# An antibody Fv against a Lactococcus DUF2508 protein

A histidine on a loop between helices is the landmark of this site on the DUF2508 domain-containing protein from Lactococcus. The binder was an antibody Fv, with its heavy chain (HC) and light chain (LC) each numbered sequentially. All structures and effects on binding described here came from computational prediction, and none was measured in a laboratory.

Target sequence: MSRQEENQKRREYSDRLRQHIASRLNLPECQELRLKIDCLCSRHYAPDSEEARQYIEKAKNYNVKRRLHFIRLYQKRYDELLYKGWEG

Starting design: VH: QITLKESGPTLVKPTQTLTLTCTVSGFSLTKYGVHWIRQPPGKALEWLGVISYDDDKYYNAAFMSRLTITKDNSKNQVVLTMNNMDPVDTATYYCARDSGPRFVFAYWGQGTLVTVSS VL: DIQMTQSPSSLSASVGDRVTITCKASQDIILYLAWYQQKPGKAPKLLIYDALTLHTGVPDRFSGSGYGTDFTFTISSLQPEDIATYFCQQGYDKPLTFGQGTKLEIK

The predicted pose of the binder on its target:
Amino acid sequence: MSRQEENQKRREYSDRLRQHIASRLNLPECQELRLKIDCLCSRHYAPDSEEARQYIEKAKNYNVKRRLHFIRLYQKRYDELLYKGWEG
Amino acid sequence: QITLKESGPTLVKPTQTLTLTCTVSGFSLTKYGVHWIRQPPGKALEWLGVISYDDDKYYNAAFMSRLTITKDNSKNQVVLTMNNMDPVDTATYYCARDSGPRFVFAYWGQGTLVTVSS
Amino acid sequence: DIQMTQSPSSLSASVGDRVTITCKASQDIILYLAWYQQKPGKAPKLLIYDALTLHTGVPDRFSGSGYGTDFTFTISSLQPEDIATYFCQQGYDKPLTFGQGTKLEIK
């Protein structure tokens, strides 16, 4: 396989992955997980929705260890939802 | 229209304290955090810290011992104080508004070059 | 701290060329990556956030892709006004960190 053919296959793979991830970002489950992660990662602006306000209030009750636990849990689930159906 | 503008001295001697003021317009400091970010000449941007909408403060550990960020919500001002300045601190200093659900900066001040030399 | 490593550090290309810049994070940052354009003497201008979303008013010749640790920024057809330095920035964890930049010049 030539270097040009390998570079083109890398671009095509990257473009397909980008399109797959983009198609899943707007799914309600993905949007909800993303909001939960954002609120756990310390927000510096006031909540712009009732849902965000509720998650921020919950997060304020967590100690550092609990915050990290939920960040890792939601990130793992987010990864699974974004890659669902991806075959490479 | 959202604006941020940095003001303060442009020349500081080694060991002196730098005080910069970010004056904001078009948004409320009770709704958005303001970050301080600097850029040494020809080098990468360095995040210094943030003061959040609710007065919480977070500092880069590399500067934490000599960095203070405060604000006055009614005056639309955010103040950076950095003690014990050194020539390596020569940089353009920016304030920027936290934008959207992320640490993403759509609104920056024009920046102010601070030179530290004897 | 999360280290952001850009490649290449400088790049020269002709008008109309496809330009690709990469950014690698030292740990998984999911999609919390932004791309900025900076011209001499000016503040950075936000182009792309969340790895792949164009900021309002940004021409569609600019695009971003990637997930996790490996991210790509592309200009599909280089224009004269695209002479600038381009930076990636992670927004996953504090301290927020920036790539060292890619200086883009046009022949």

Binder residues are marked HC or LC, and unmarked residues belong to the target. At the start, HC CDR loops surrounded that histidine, H44, and its neighbours Y45, A46 and P47, while HC R102 formed a salt bridge with D38. The LC lay across the adjoining helices.

## The HC loops around H44

The first mutant combined Y to D at HC position 53 with K to D at LC position 94, and it ranked lower than the start. HC Y53, in CDR-H2, had lain along H44 to P47 with a backbone hydrogen bond to H44, whereas LC K94, in CDR-L3, only grazed the site. No reliable pose emerged, so lost aromatic packing is a plausible but unisolated cause.

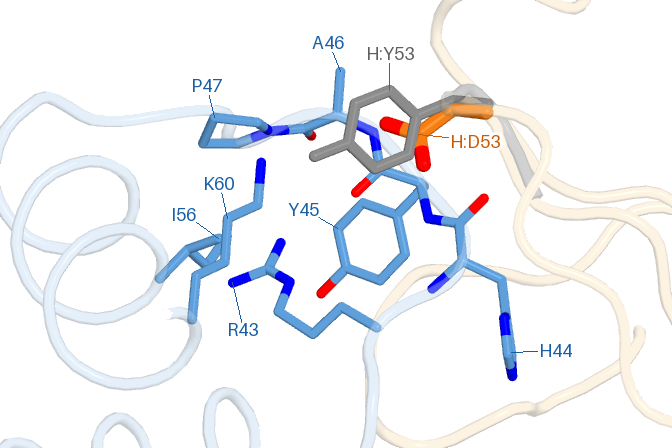
Y to D at HC position 53, overlaid on the earlier pose near H44 to P47, with the old side chain gray, the new one orange and target residues blue. Only one of the repeated predictions is pictured each time, with dashes for its possible hydrogen bonds; the description keeps to bonds found in a majority of the models.

D to A at HC position 98 brought a large predicted loss. This CDR-H3 aspartate had made only marginal contact with H44 and Y45, and the mutant could not be placed with confidence. Such light contact does not explain the loss, though the carboxylate may have helped shape the loop.

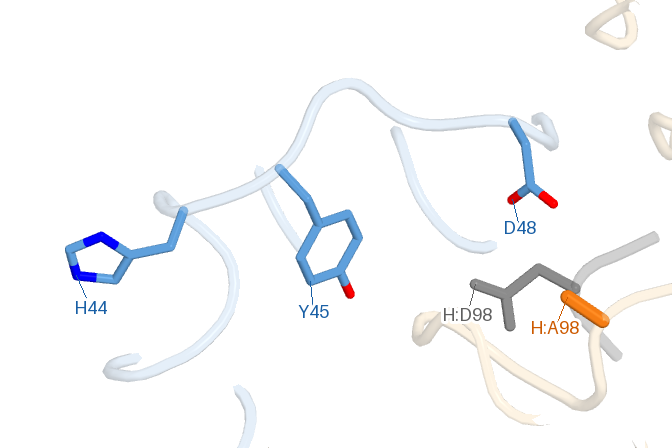
D to A at HC position 98, beside H44, Y45 and D48.

With Y to E at HC position 53 and K to D at LC position 94, predicted binding was far weaker. The pose was again uncertain. Glutamate reaches further than aspartate, but it too puts a charge where a flat ring had covered the target loop.

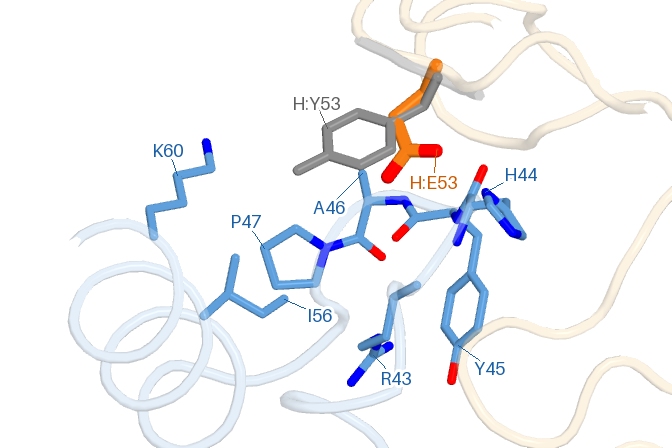
Y to E at HC position 53, overlaid on the earlier pose near H44 to P47.

V to Y at HC position 50, together with Y to M at HC position 53, ranked far lower. Both original residues had touched H44, and no dependable pose remained. A larger ring could have crowded the histidine, or flexible methionine could have replaced the tyrosine poorly.

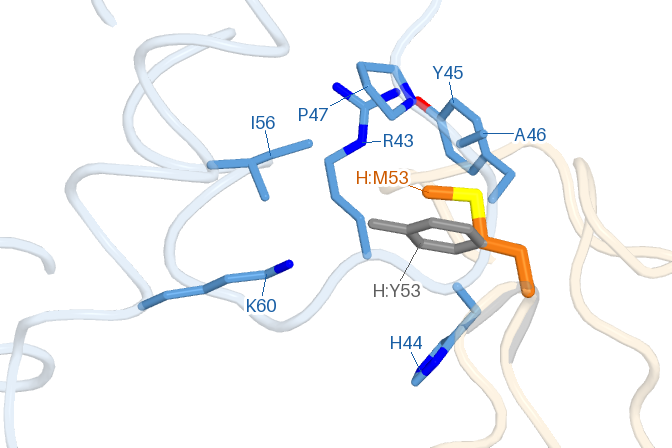
Y to M at HC position 53, overlaid on the earlier pose near R43 to P47.

## The rim of the site

T to W at HC position 30 left the ranking about level and was not kept. Both threonine and tryptophan merely brushed A46, suggesting that this CDR-H1 position had room for bulk but little to grip.

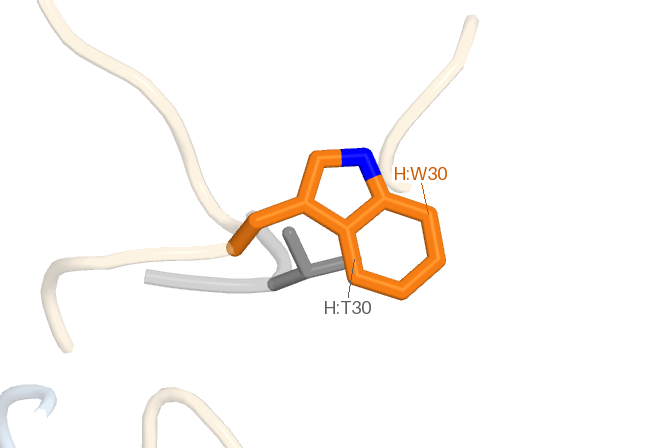
T to W at HC position 30, with no target residue close enough to draw.

When Y to D at HC position 53 was paired with L to Y at LC position 52, the modelled interface deteriorated sharply. LC L52, in CDR-L2, had rested against R18, A22 and L25. Packing may have been disturbed on both chains, but the pose was too uncertain to tell.

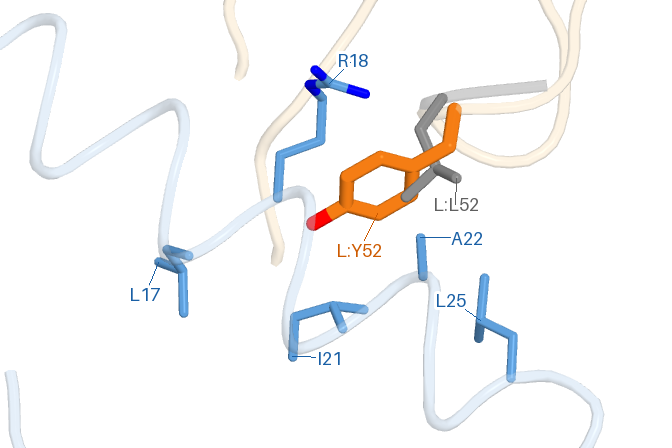
L to Y at LC position 52, overlaid on the earlier pose near R18, A22 and L25.

K to V at HC position 31 and K to W at LC position 94 together gave a large predicted loss. HC K31 had bonded to A46 through its backbone, which valine could in principle also do, and LC K94 had only skimmed C41, S42 and H44. Without a trustworthy new pose, the contacts left this unexplained.

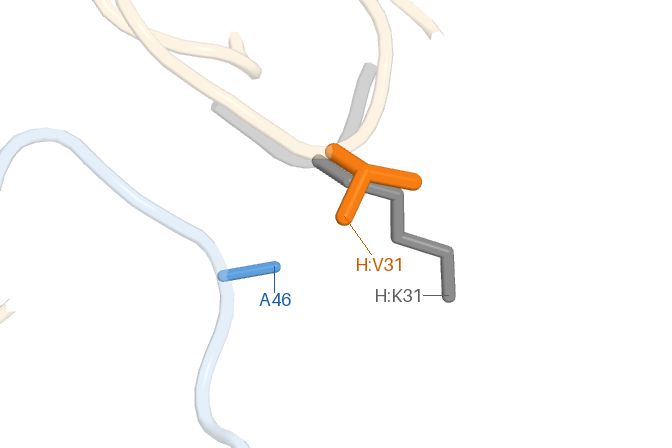
K to V at HC position 31, overlaid on the earlier pose beside A46.

## The LC against the helices

L to Y at LC position 31 weakened predicted binding. The CDR-L1 leucine had made a hydrophobic contact with I21, and the mutant had no well-defined placement. A longer, rigid side chain with a polar tip may have fitted that spot poorly.

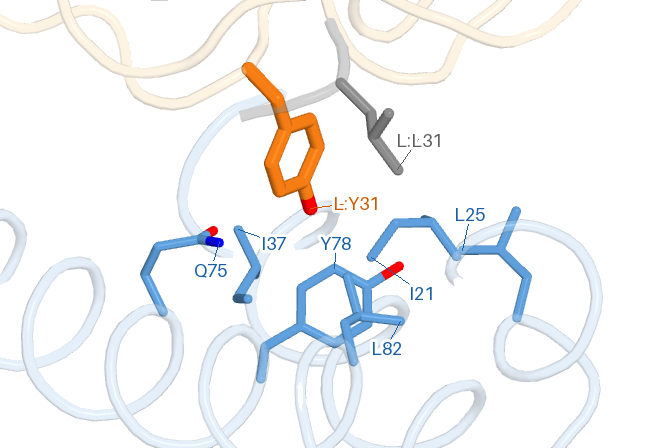
L to Y at LC position 31, near I21, L25, Q75 and Y78.

A mutant carrying G to H at HC position 33 and Y to M at LC position 32 ranked lower. HC G33 had shared a backbone hydrogen bond with H44, while LC Y32 had touched I37 and bonded to D38. No reliable pose showed whether added bulk near H44 or loss of the LC ring mattered more.

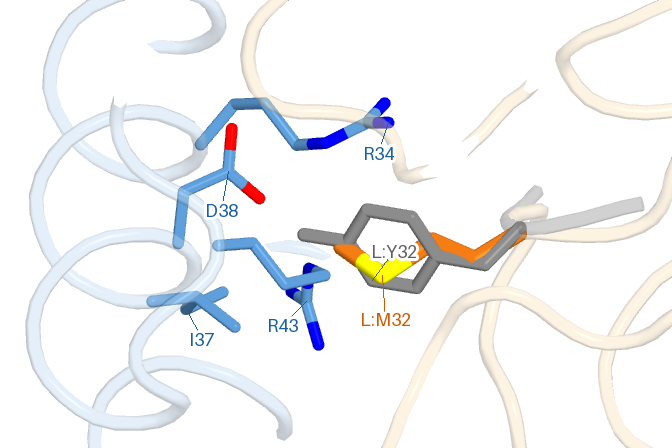
Y to M at LC position 32, near R34, I37 and D38.

L to I at LC position 31 with Y to F at LC position 32 produced a predicted gain and became the best design so far. The pose shifted: LC I31 met Q75 instead of I21, and LC F32 lay against C41 and I71 instead of I37 and D38. The HC G100 backbone gained a hydrogen bond to S42, while LC D28 lost its bond to Q75. Dropping the hydroxyl may have let the ring settle on a more hydrophobic patch, although neither mutation was tried alone.

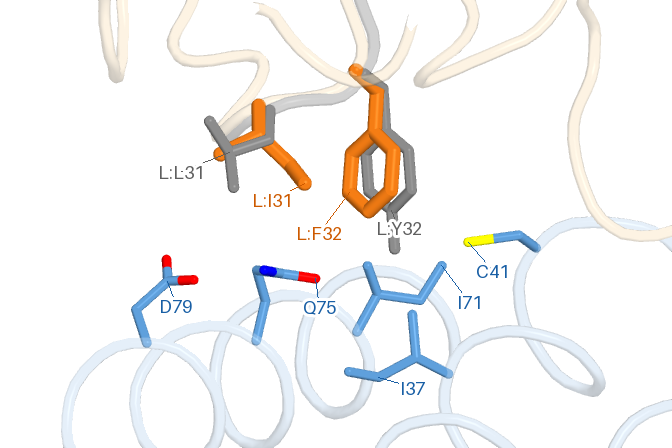
L to I at LC position 31 and Y to F at LC position 32, near C41, I71 and Q75, with the old binder overlaid on the new pose.

On that background, Y to L at LC position 92 improved the modelled interface and was carried forward. In the shifted pose, the CDR-L3 tyrosine had touched L68 and bonded to R72. Leucine contacted both L68 and I71 and made a backbone hydrogen bond with R67, and LC D28 gained a backbone bond with R72. A compact aliphatic side chain apparently suited this nonpolar helix surface.

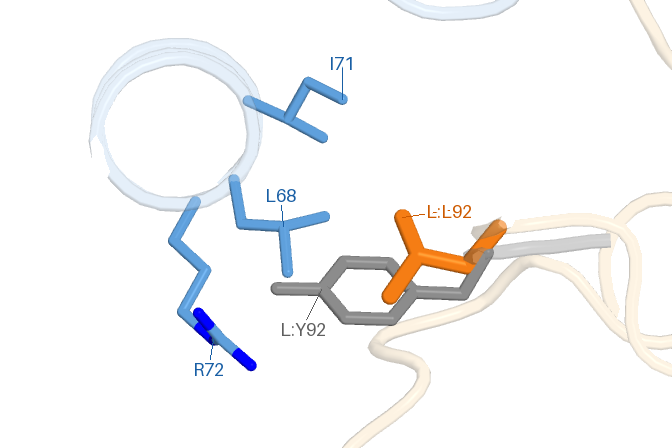
Y to L at LC position 92, beside L68, I71 and R72.

G to N at HC position 100, combined with L to W at LC position 92, ranked lower than the best design so far. LC W92 still reached L68 and I71 but lacked the R67 bond, and HC N100 leaned on Y45 in place of glycine's backbone bond to S42. The pose moved, with HC P101 leaving D38 and Y45 as HC R102 reached C41 and S42. Either mutation could have caused this rearrangement.

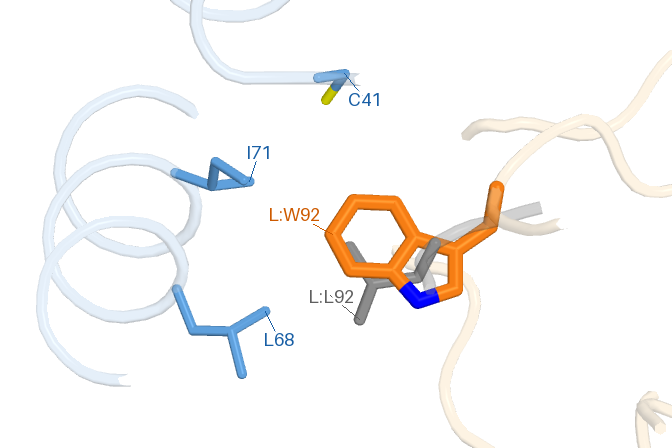
L to W at LC position 92, beside C41, L68 and I71.

After I to Y at LC position 31, predicted binding was weaker. Tyrosine kept the contact with Q75 and even added a hydrogen bond to it, so the contacts do not account for the result. Tyrosine had now trailed both leucine and isoleucine here.

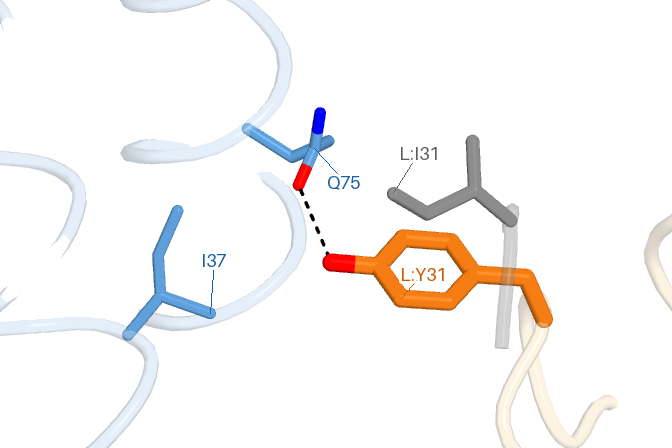
I to Y at LC position 31, near I37 and Q75.

## CDR-H2 and CDR-H3 at the target loop

S to I at HC position 52 plus Y to F at HC position 58 gave a predicted loss. HC I52 touched H44 without serine's hydrogen bond, while HC F58 lost tyrosine's bond to R43 and most of its contact with H44. Bonds to H44 from the HC Y53 backbone and LC K94 also disappeared, possibly because the branched isoleucine held the loop away.

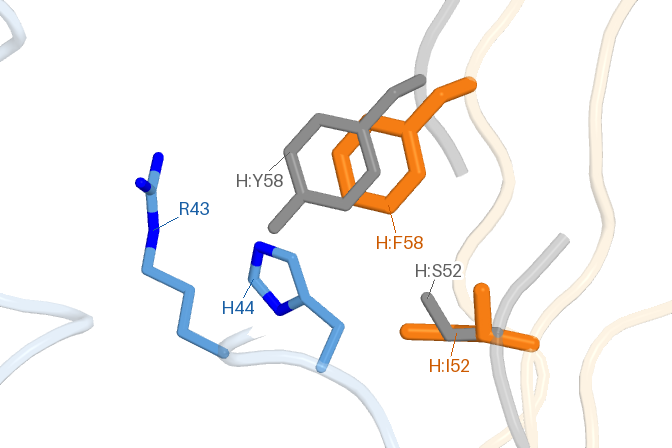
S to I at HC position 52 and Y to F at HC position 58, beside R43 and H44.

With S to Y at HC position 52 alone, the modelled interface deteriorated. The ring touched H44, but the histidine lost its bond to the serine, its backbone bonds to HC G33 and HC Y53, and its contact with HC V50. Bulk here probably kept H44 from seating fully.

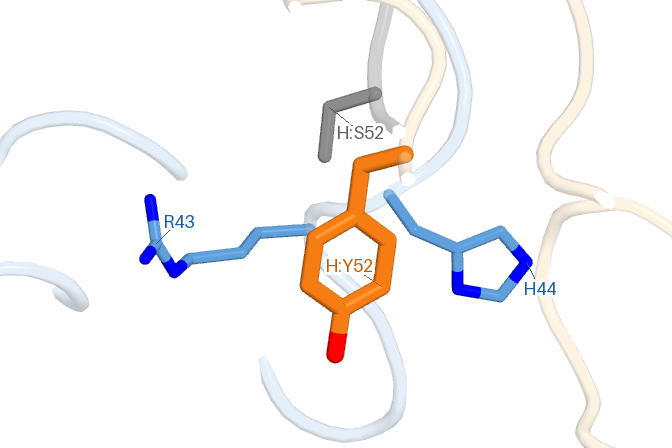
S to Y at HC position 52, beside R43 and H44.

Y to E at HC position 58 left predicted binding essentially unchanged and was not adopted. Glutamate stayed against H44 and bonded to it, whereas tyrosine had bonded to R43. The exchange of polar partners appeared roughly even.

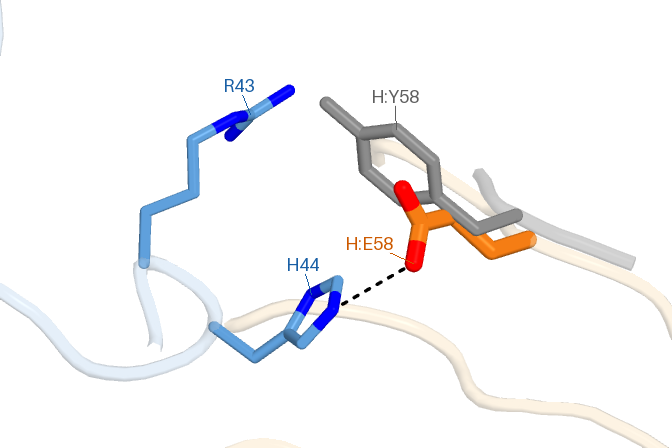
Y to E at HC position 58, beside R43 and H44.

Pairing Y to D at HC position 53 with F to Y at LC position 32 made predicted binding much weaker. The mutant removed the ring covering H44 to P47 and restored a hydroxyl to the ring facing C41 and I71. Either could have spoiled nonpolar packing, but the complex could not be modelled confidently.

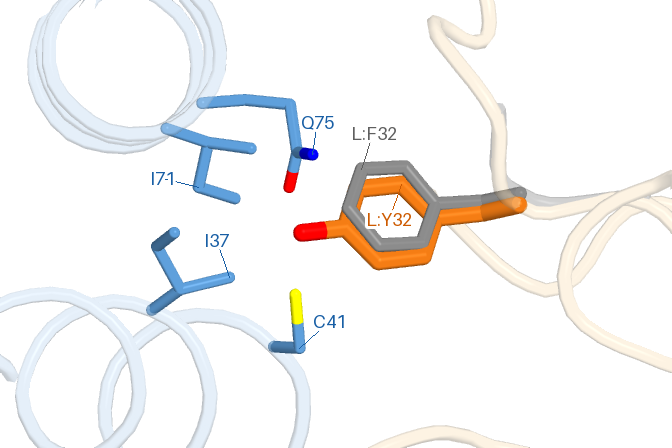
F to Y at LC position 32, overlaid on the earlier pose near I37, C41 and I71.

S to A at HC position 52 with F to T at HC position 103 ranked higher, and both were kept. HC A52 touched H44 without a hydrogen bond, and HC T103 only grazed the loop where phenylalanine had pressed on S42 and H44. HC D98 gained a hydrogen bond to H44 and LC K94 settled against it, although LC D93 lost a salt bridge with R67. The smaller side chains may jointly have let the histidine reach other partners.

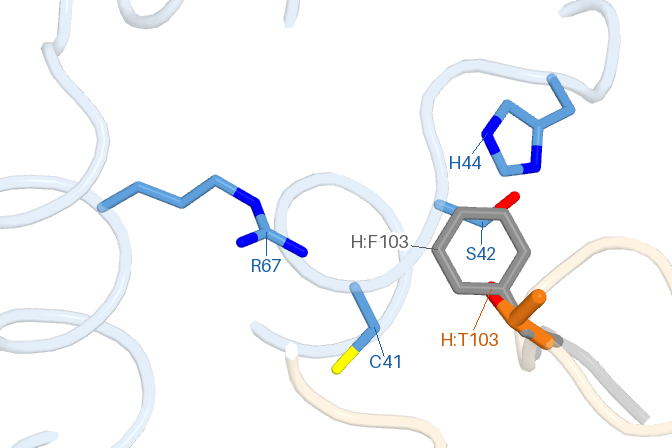
F to T at HC position 103, near C41, S42, H44 and R67.

## The interface as a whole

That mutant was the best design overall and ranked far higher than the start, with moderate confidence in its predicted interface. It carried HC A52, HC T103, LC I31, LC F32 and LC L92.

Final design: VH: QITLKESGPTLVKPTQTLTLTCTVSGFSLTKYGVHWIRQPPGKALEWLGVIAYDDDKYYNAAFMSRLTITKDNSKNQVVLTMNNMDPVDTATYYCARDSGPRTVFAYWGQGTLVTVSS VL: DIQMTQSPSSLSASVGDRVTITCKASQDIIIFLAWYQQKPGKAPKLLIYDALTLHTGVPDRFSGSGYGTDFTFTISSLQPEDIATYFCQQGLDKPLTFGQGTKLEIK

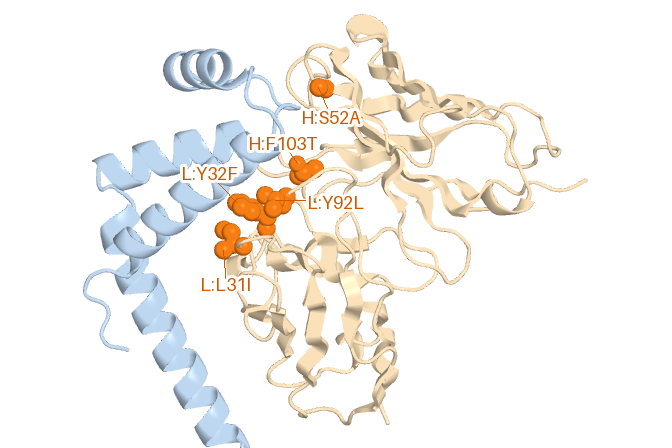
The final complex, with the target pale blue, the binder pale orange and side chains that differ from the start as orange spheres.

The predictions favored a close fit around H44, with backbone bonds from HC G33 and HC Y53, a tyrosine at HC position 53 covering the target loop, and an aspartate at HC position 98. Small side chains at HC positions 52 and 103 were favored as a pair. The salt bridge from HC R102 to D38 was present at both start and finish, but that arginine was never mutated. Against the helices, the preferred side chains were hydrophobic: LC I31 at Q75 together with LC F32 among I37, C41 and I71, and LC L92 on L68 and I71.

Single mutations argued against alanine at HC position 98 and tyrosine at HC position 52 or LC position 31. Every mutant that replaced HC Y53 or LC K94 also ranked lower, though always alongside another mutation. HC positions 30 and 58 each accepted a very different side chain with no clear predicted gain or loss.